Binder variants against invasion protein IagB

The target is invasion protein IagB from Burkholderiaceae, possibly a single domain of it.

Target sequence: MRPSLRATVVASLTAAAVTTNAPAFADCFDDAATYHHVNADVLRAIAWEESNNRADARRTNTNGSVDYGLMQINSVHLDTLARFGIGTEDLMVACKSVYIAAWHLQRQMAKYGNTWAAIGAYHSATPALRDAYASRIAVKLNALKDAREAKQSRR

Starting minibinder: MEKHLSFRTAQKLLALSNYLPEEVFEELMRRVEGASQAAAQAHIRRAARENGGVRPRYRNSGDDSSSDD

The predicted pose of the binder on its target:
Amino acid sequence: MRPSLRATVVASLTAAAVTTNAPAFADCFDDAATYHHVNADVLRAIAWEESNNRADARRTNTNGSVDYGLMQINSVHLDTLARFGIGTEDLMVACKSVYIAAWHLQRQMAKYGNTWAAIGAYHSATPALRDAYASRIAVKLNALKDAREAKQSRR
Amino acid sequence: MEKHLSFRTAQKLLALSNYLPEEVFEELMRRVEGASQAAAQAHIRRAARENGGVRPRYRNSGDDSSSDD
Repeated sequence: MRPSLRATVVASLTAAAVTTNAPAFADCFDDAATYHHVNADVLRAIAWEESNNRADARRTNTNGSVDYGLMQINSVHLDTLARFGIGTEDLMVACKSVYIAAWHLQRQMAKYGNTWAAIGAYHSATPALRDAYASRIAVKLNALKDAREAKQSRR
Repeated sequence: MEKHLSFRTAQKLLALSNYLPEEVFEELMRRVEGASQAAAQAHIRRAARENGGVRPRYRNSGDDSSSDD
């Protein structure tokens, strides 16, 4: 039976190939963006800004409201979402959170057009807070593009 | 809260909320409230059909106007 330990070739393969290239929810950004007609990289930037890509994120705000999940969807929306059968448990599931966020972003685009104001309004309708948020998203968008280009150029 | 709609059905309603006139959408939501999954899907399909088809996509610039089914 000791010669069968020479299947260490298989063990070496598994040790080298155990890594996955992307998080389980990576495809959801593209799918949700297509479904709700928004930009997928904007959704990725929002997830990074809001939760640092943590699907289990939960934050209680000063006013007692709660931000849930990957996309930090605020509890003020729960009554509206409940009409669709969507509860807090859905907001804590990464891919569902992304779909709901895409819908929310599309609502802002309907109000403000395909503009930075729409992206900022994901966070706040208050102009100062809205525009500050849009700036933070723009920084993260540029970082995502740079990382993608570096990865494609890497040899 | 017990979910009576699948997430896919909920997404269809969310998309229609941005497309249908407010009065039409609120009537749809009243019909869907408390409906079975199958009845809700039928209401959604009818509302989309009677109001120019289901068009979850909205374009600010040029599009391919060959529509989906």

All structures and binding outcomes here are computed predictions, not measurements.

1. S17G removes a side chain in the binder's first helix that hydrogen-bonds to target W103. The predicted effect on binding is about neutral, and the starting design stays. G17 has no steady contact, but the binder shifts, bringing its Y19 against target H37 and Q106 and its P56 against H37. These contacts may offset the lost bond.

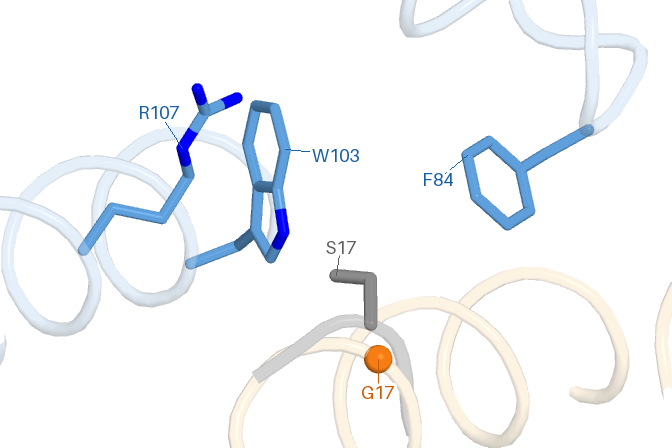
S17G near target F84, W103 and R107, with the old side chain in gray, the new residue in orange and the target's residues in blue. Only one of the repeated predictions is pictured each time, with dashes for its possible hydrogen bonds; only those that persist from model to model count as bonds in the text.

2. Q11W replaces a first-helix glutamine that lies against target Y35 and Y99 and hydrogen-bonds to H36. Predicted affinity stays roughly level with the start, and the mutation is set aside. In a shifted pose, W11 keeps all three partners and a hydrogen bond to target H36. Tryptophan's ring NH may let it fill glutamine's polar role.

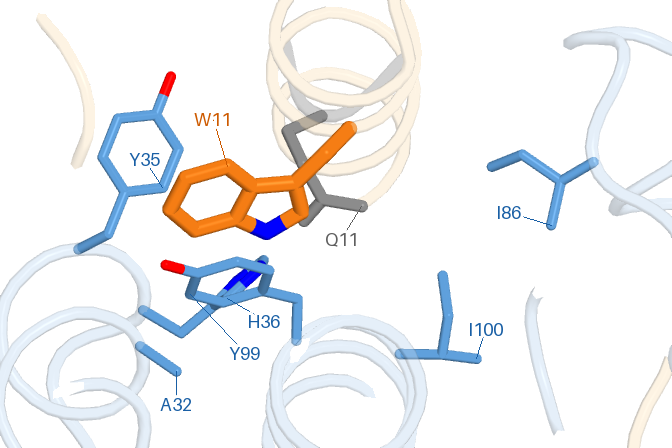
Q11W with target Y35, H36 and Y99.

3. A10V and L13Q change two first-helix residues that rest on target F84, with A10 also touching target I86. The binder's modelled hold is far weaker, and neither mutation is kept. No reliable pose emerges. A polar glutamine may cover the aromatic ring poorly, or the branched valine may strain the helix, but their effects cannot be separated.

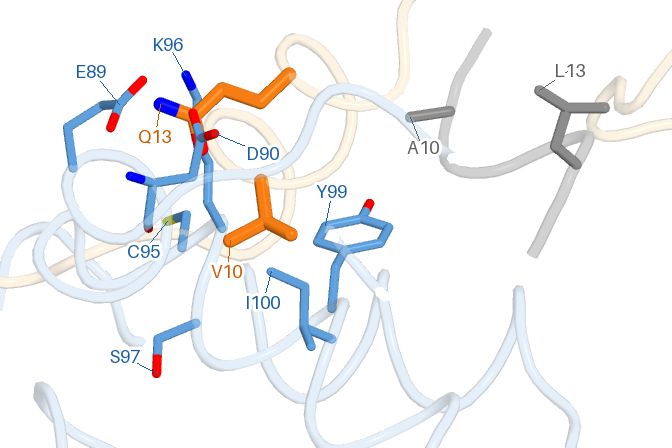
A10V and L13Q, with target residues including K96, Y99 and I100.

4. K12F and S17L put hydrophobic side chains on the first helix, where K12 grazes target Y35 and S17 hydrogen-bonds to target W103. The predicted effect is strongly detrimental, so the start remains the best design so far. This mutant cannot be placed with confidence. Since glycine is tolerated at binder position 17, added bulk at either site is a likelier cause than the missing bond.

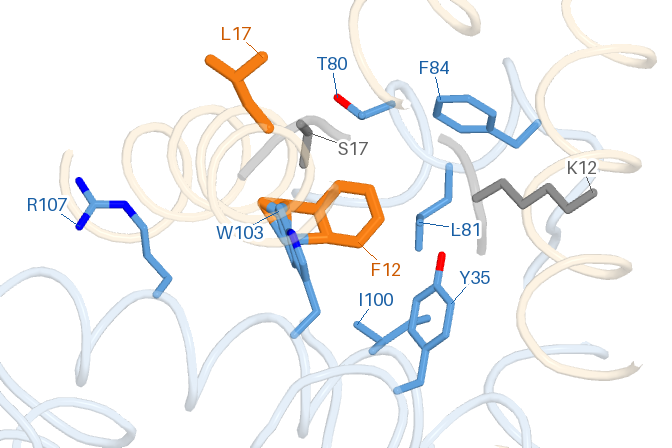
K12F and S17L with target Y35, F84 and W103.

5. R55F changes a binder loop arginine that has no lasting contact with the target. Predicted affinity rises, and this mutant becomes the best design so far. F55 only brushes target Y35, but binder K3 gains a salt bridge to target E89, and binder R59 meets target D31 and makes a backbone hydrogen bond with target Y99. The benefit may be indirect, through how the loop settles.

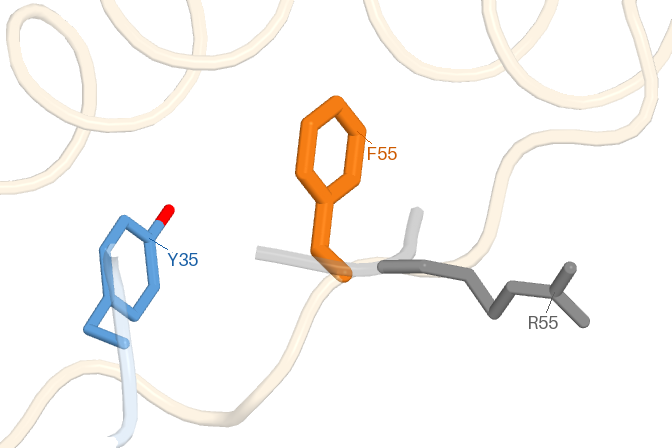
R55F with target Y35.

6. L13M and L14S replace two first-helix leucines that cover target F84; L14 also sits against target W103 and makes a backbone hydrogen bond with it. The binder's predicted hold is far weaker, and both leucines stay. The pose is too uncertain to read. A small, polar serine plausibly leaves the two rings uncovered, though methionine may share the blame.

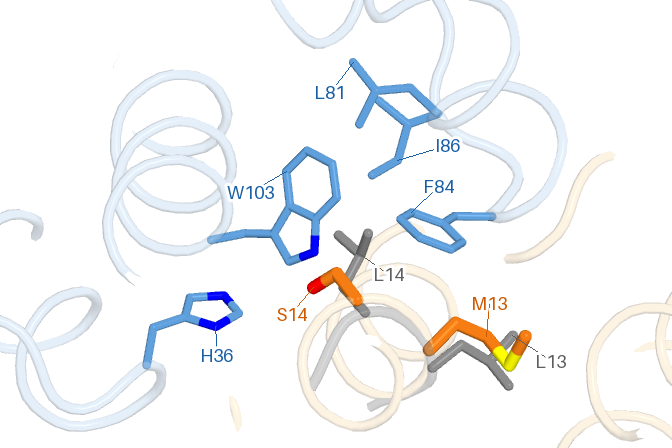
L13M and L14S with target F84, I86 and W103.

7. L14Y alters the same leucine on target F84 and W103, while Y58L replaces a loop tyrosine that leans on target Y99. The computed effect on binding is detrimental, and the pair is dropped. Y14 keeps the leucine's contacts and adds target H36, I86 and I100. However, L58 makes no steady contact, and binder R59 loses its bond to target Y99. The loop's losses may outweigh the helix's new contacts, or the larger Y14 may itself fit poorly.

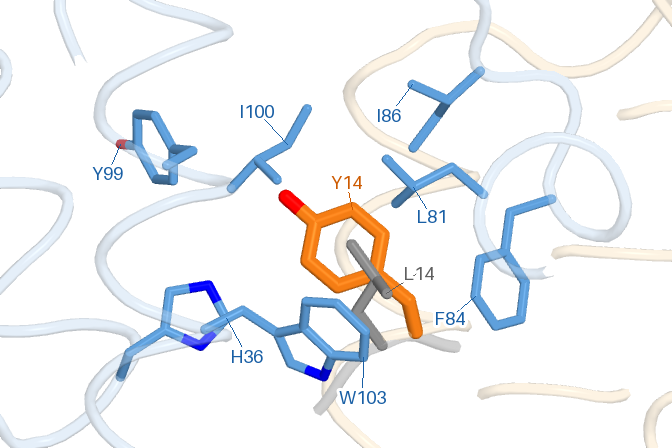
L14Y with target H36, F84, I86, I100 and W103.

8. A10K lengthens the first-helix residue on target F84 and I86, and N60Y replaces a loop asparagine that just reaches target C28 and C95. Predicted affinity rises sharply, and both mutations join R55F in the best design so far. K10 lies along target F84, G85 and I86 and hydrogen-bonds to the G85 backbone, while Y60 settles against target C95, K96 and Y99. Lysine probably suits its site by pairing a nonpolar stem with a polar tip, and tyrosine offers a broad packing surface. This mutant alone cannot divide the credit.

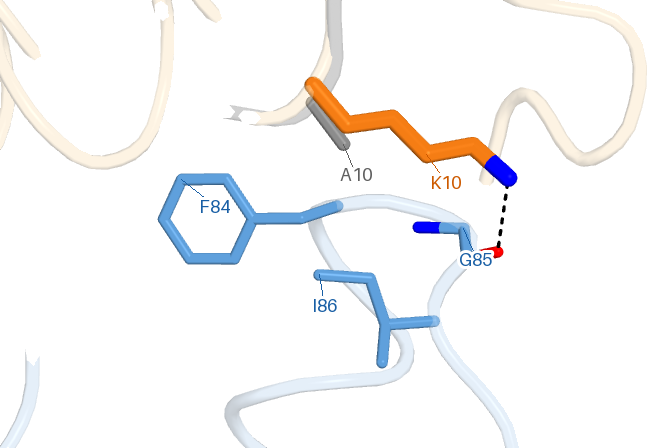
A10K with target F84, G85 and I86.

9. R59Y and Y60I change neighbors in the binder loop, where R59 touches target D31 and Y60 covers target C95, K96 and Y99. The expected hold on the target is far weaker, and neither is carried forward. The pose shifts: Y59 moves to target Y35, H36 and H37, I60 finds no steady partner, and binder P56 and Y58 lose packing contacts. Together the mutations seem to unseat the loop.

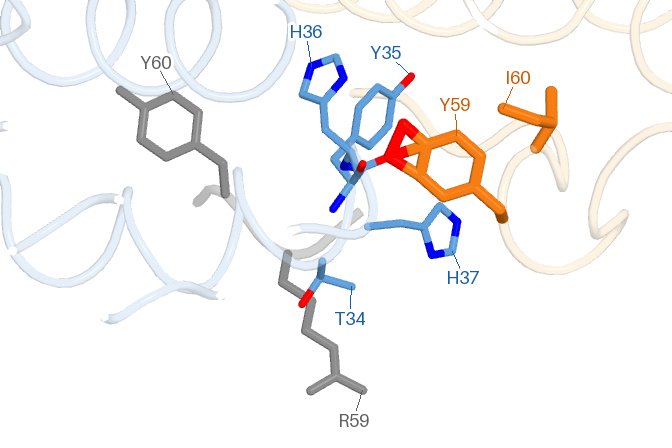
R59Y and Y60I with target T34, Y35, H36 and H37.

10. L14K puts a charge on the first helix, where leucine contacts target F84, I86 and W103. The predicted effect is severely detrimental, and L14 is retained. There is no dependable pose to inspect, but this single mutation isolates the position. The likely problem is the cost of burying a charged amine among hydrophobic side chains.

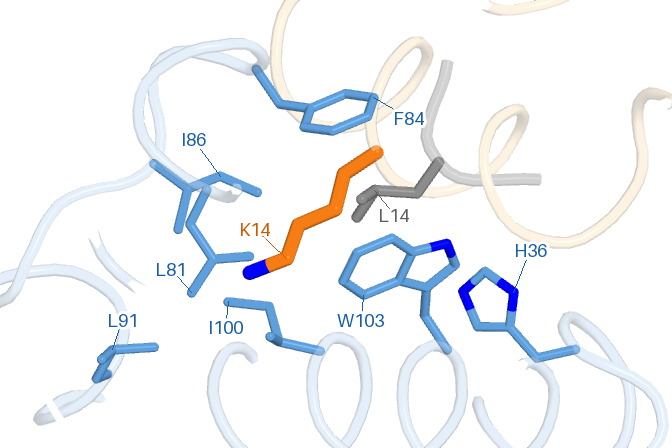
L14K with target F84, I86 and W103.

11. Y60D exchanges the loop tyrosine on target C95, K96 and Y99 for a short acidic residue. Computed affinity falls relative to the best design so far, which keeps Y60. D60 forms no stable contact, even with the positively charged target K96. This suggests that the site favors ring packing over an opposite charge, and that Y60 contributes to the gain in mutant 8.

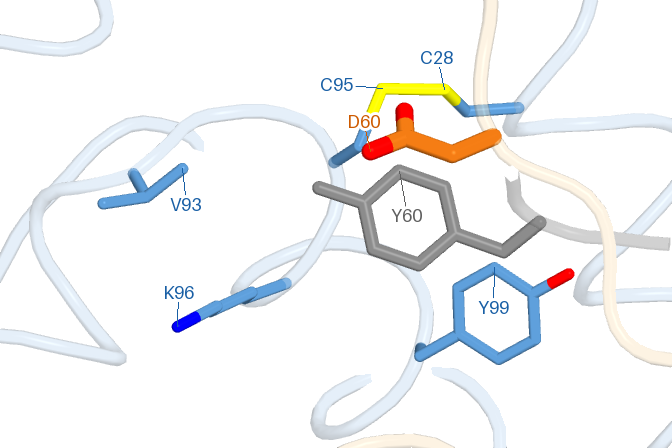
Y60D with target C95, K96 and Y99.

12. R59K swaps one basic residue for another where the binder loop touches target D31. The modelled hold is essentially unchanged, and R59 stays. K59 keeps that contact, and binder N18 comes to rest on target Q106. Either long, positive side chain appears adequate beside the aspartate.

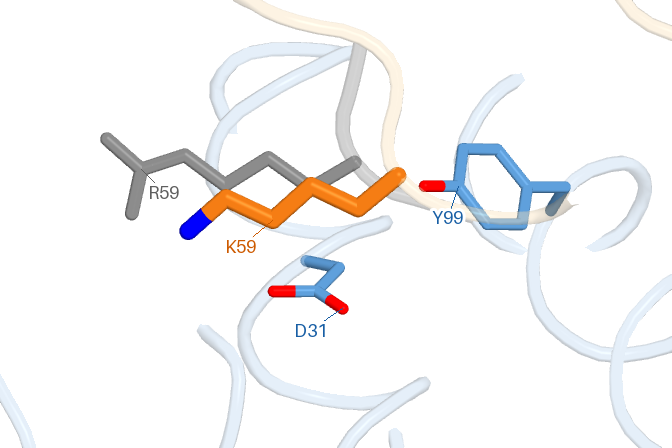
R59K with target D31 and Y99.

13. Q11M replaces the first-helix glutamine that contacts target Y35 and Y99 and hydrogen-bonds to H36. The effect on predicted binding is unfavorable, and the mutation is dropped. M11 touches target Y35, I86 and Y99 but lacks the hydrogen bond, while binder F7 and Y58 lose contact with target Y99 and Y35, respectively. Since tryptophan keeps the bond and is tolerated in mutant 2, a polar partner for target H36 probably matters.

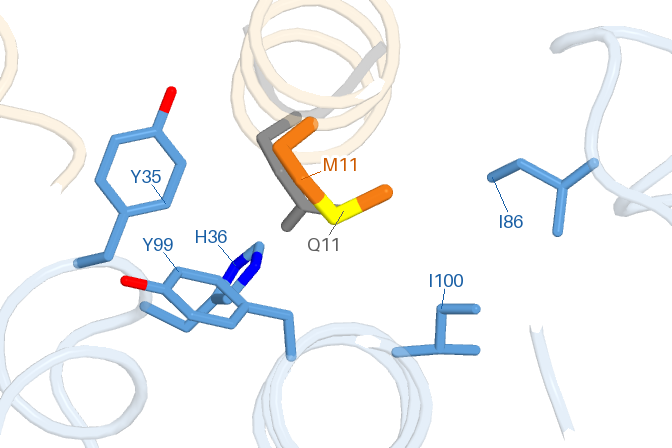
Q11M with target Y35, H36, I86 and Y99.

14. N18D adds a negative charge at a first-helix position in light contact with target W103, Q106 and R107. Predicted affinity falls, so N18 stays. D18 gains a salt bridge to target R107 and a hydrogen bond to W103, while binder S17 loses its own bond to that tryptophan. The contacts do not clearly explain the decline; perhaps the new bonds fail to repay the cost of stripping water from the carboxylate.

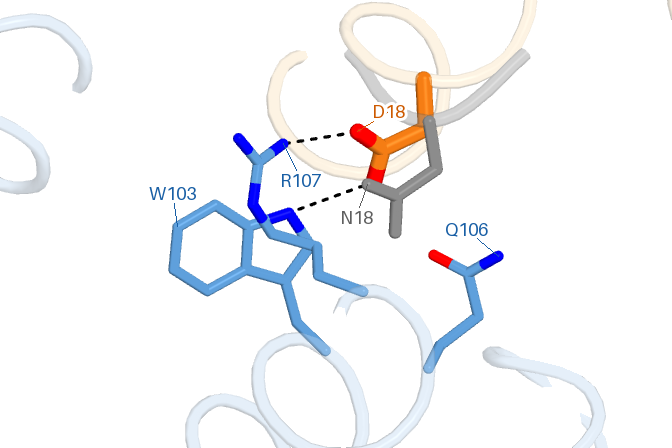
N18D with target W103, Q106 and R107.

15. F7M and K10R alter the first helix, where F7 nestles against target K96, Y99 and I100, and K10 spans target F84 to I86 and bonds to the G85 backbone. The binder's predicted hold is much weaker, and both mutations are discarded. M7 reaches only target D90 and K96, R10 bonds to the target F84 backbone instead, and binder Q11 loses target Y35 and H36. Losing the ring may loosen this end of the helix, but the arginine could also be responsible.

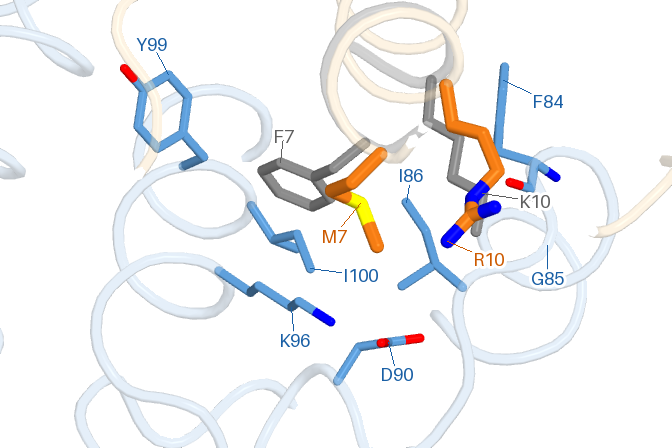
F7M and K10R with target F84, G85, D90, K96, Y99 and I100.

16. E2Q neutralizes a loop residue near the binder's N terminus that skims target F84 and G85. The predicted effect is roughly neutral, leaving the best design so far as it is. Q2 lies against target F84, and binder K3 against target G85. These peripheral contacts apparently add little.

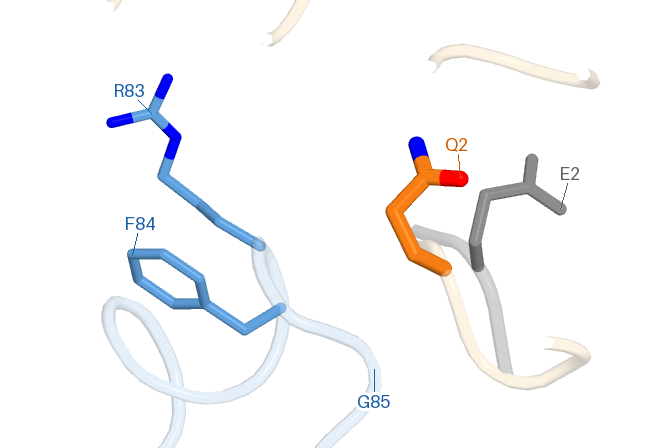
E2Q with target R83, F84 and G85.

17. G53Y adds a ring at a binder loop position with no consistent target contact. Modelled affinity rises, and the mutation is kept. Y53 hydrogen-bonds to target H37, while binder N18 bonds to the target W103 backbone and presses against Q106 and R107. Tyrosine's reach likely gives the loop another anchor, though the closer fit of N18 may also help.

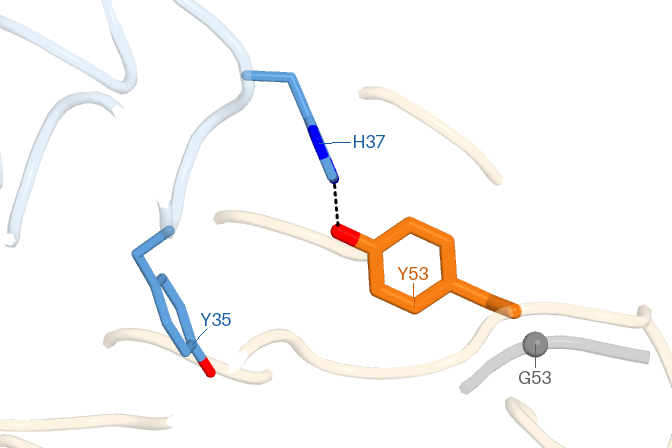
G53Y with target Y35 and H37.

The best design overall is mutant 17, which carries A10K, G53Y, R55F and N60Y. Its interface is confidently modelled, and it is predicted to bind far better than the start.

Final design: MEKHLSFRTKQKLLALSNYLPEEVFEELMRRVEGASQAAAQAHIRRAARENGYVFPRYRYSGDDSSSDD

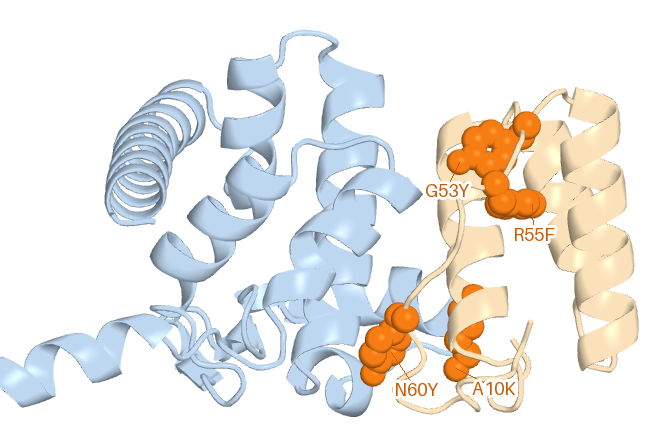
The final complex, with the target in pale blue, the binder in pale orange and the side chains that differ from the start as orange spheres.

The predictions favor a first helix that presents a hydrophobic face to target F84, I86, Y99, I100 and W103. Leucine at binder position 14 has the clearest support, while the case for F7, K10 and L13 rests on paired mutations. Polar groups border this face: binder K10 reaches the target G85 backbone, position 11 does best with a side chain that can hydrogen-bond to target H36, and position 18 prefers asparagine to aspartate. On the binder's second helix, F25 and M29 also cover target F84 and E26 pairs with target R83, though no mutant tests them.

The predictions also favor an aromatic binder loop, with Y53 bonding to target H37, F55 and Y58 near target Y35, and Y60 on target C95, K96 and Y99. Arginine and lysine serve about equally at binder position 59. The changes to avoid are lysine at 14, methionine at 11 and aspartate at 18 or 60. Paired mutations also caution against removing the rings at 7 and 58, making 13 polar, or placing bulky hydrophobic residues at 12 and 17 together.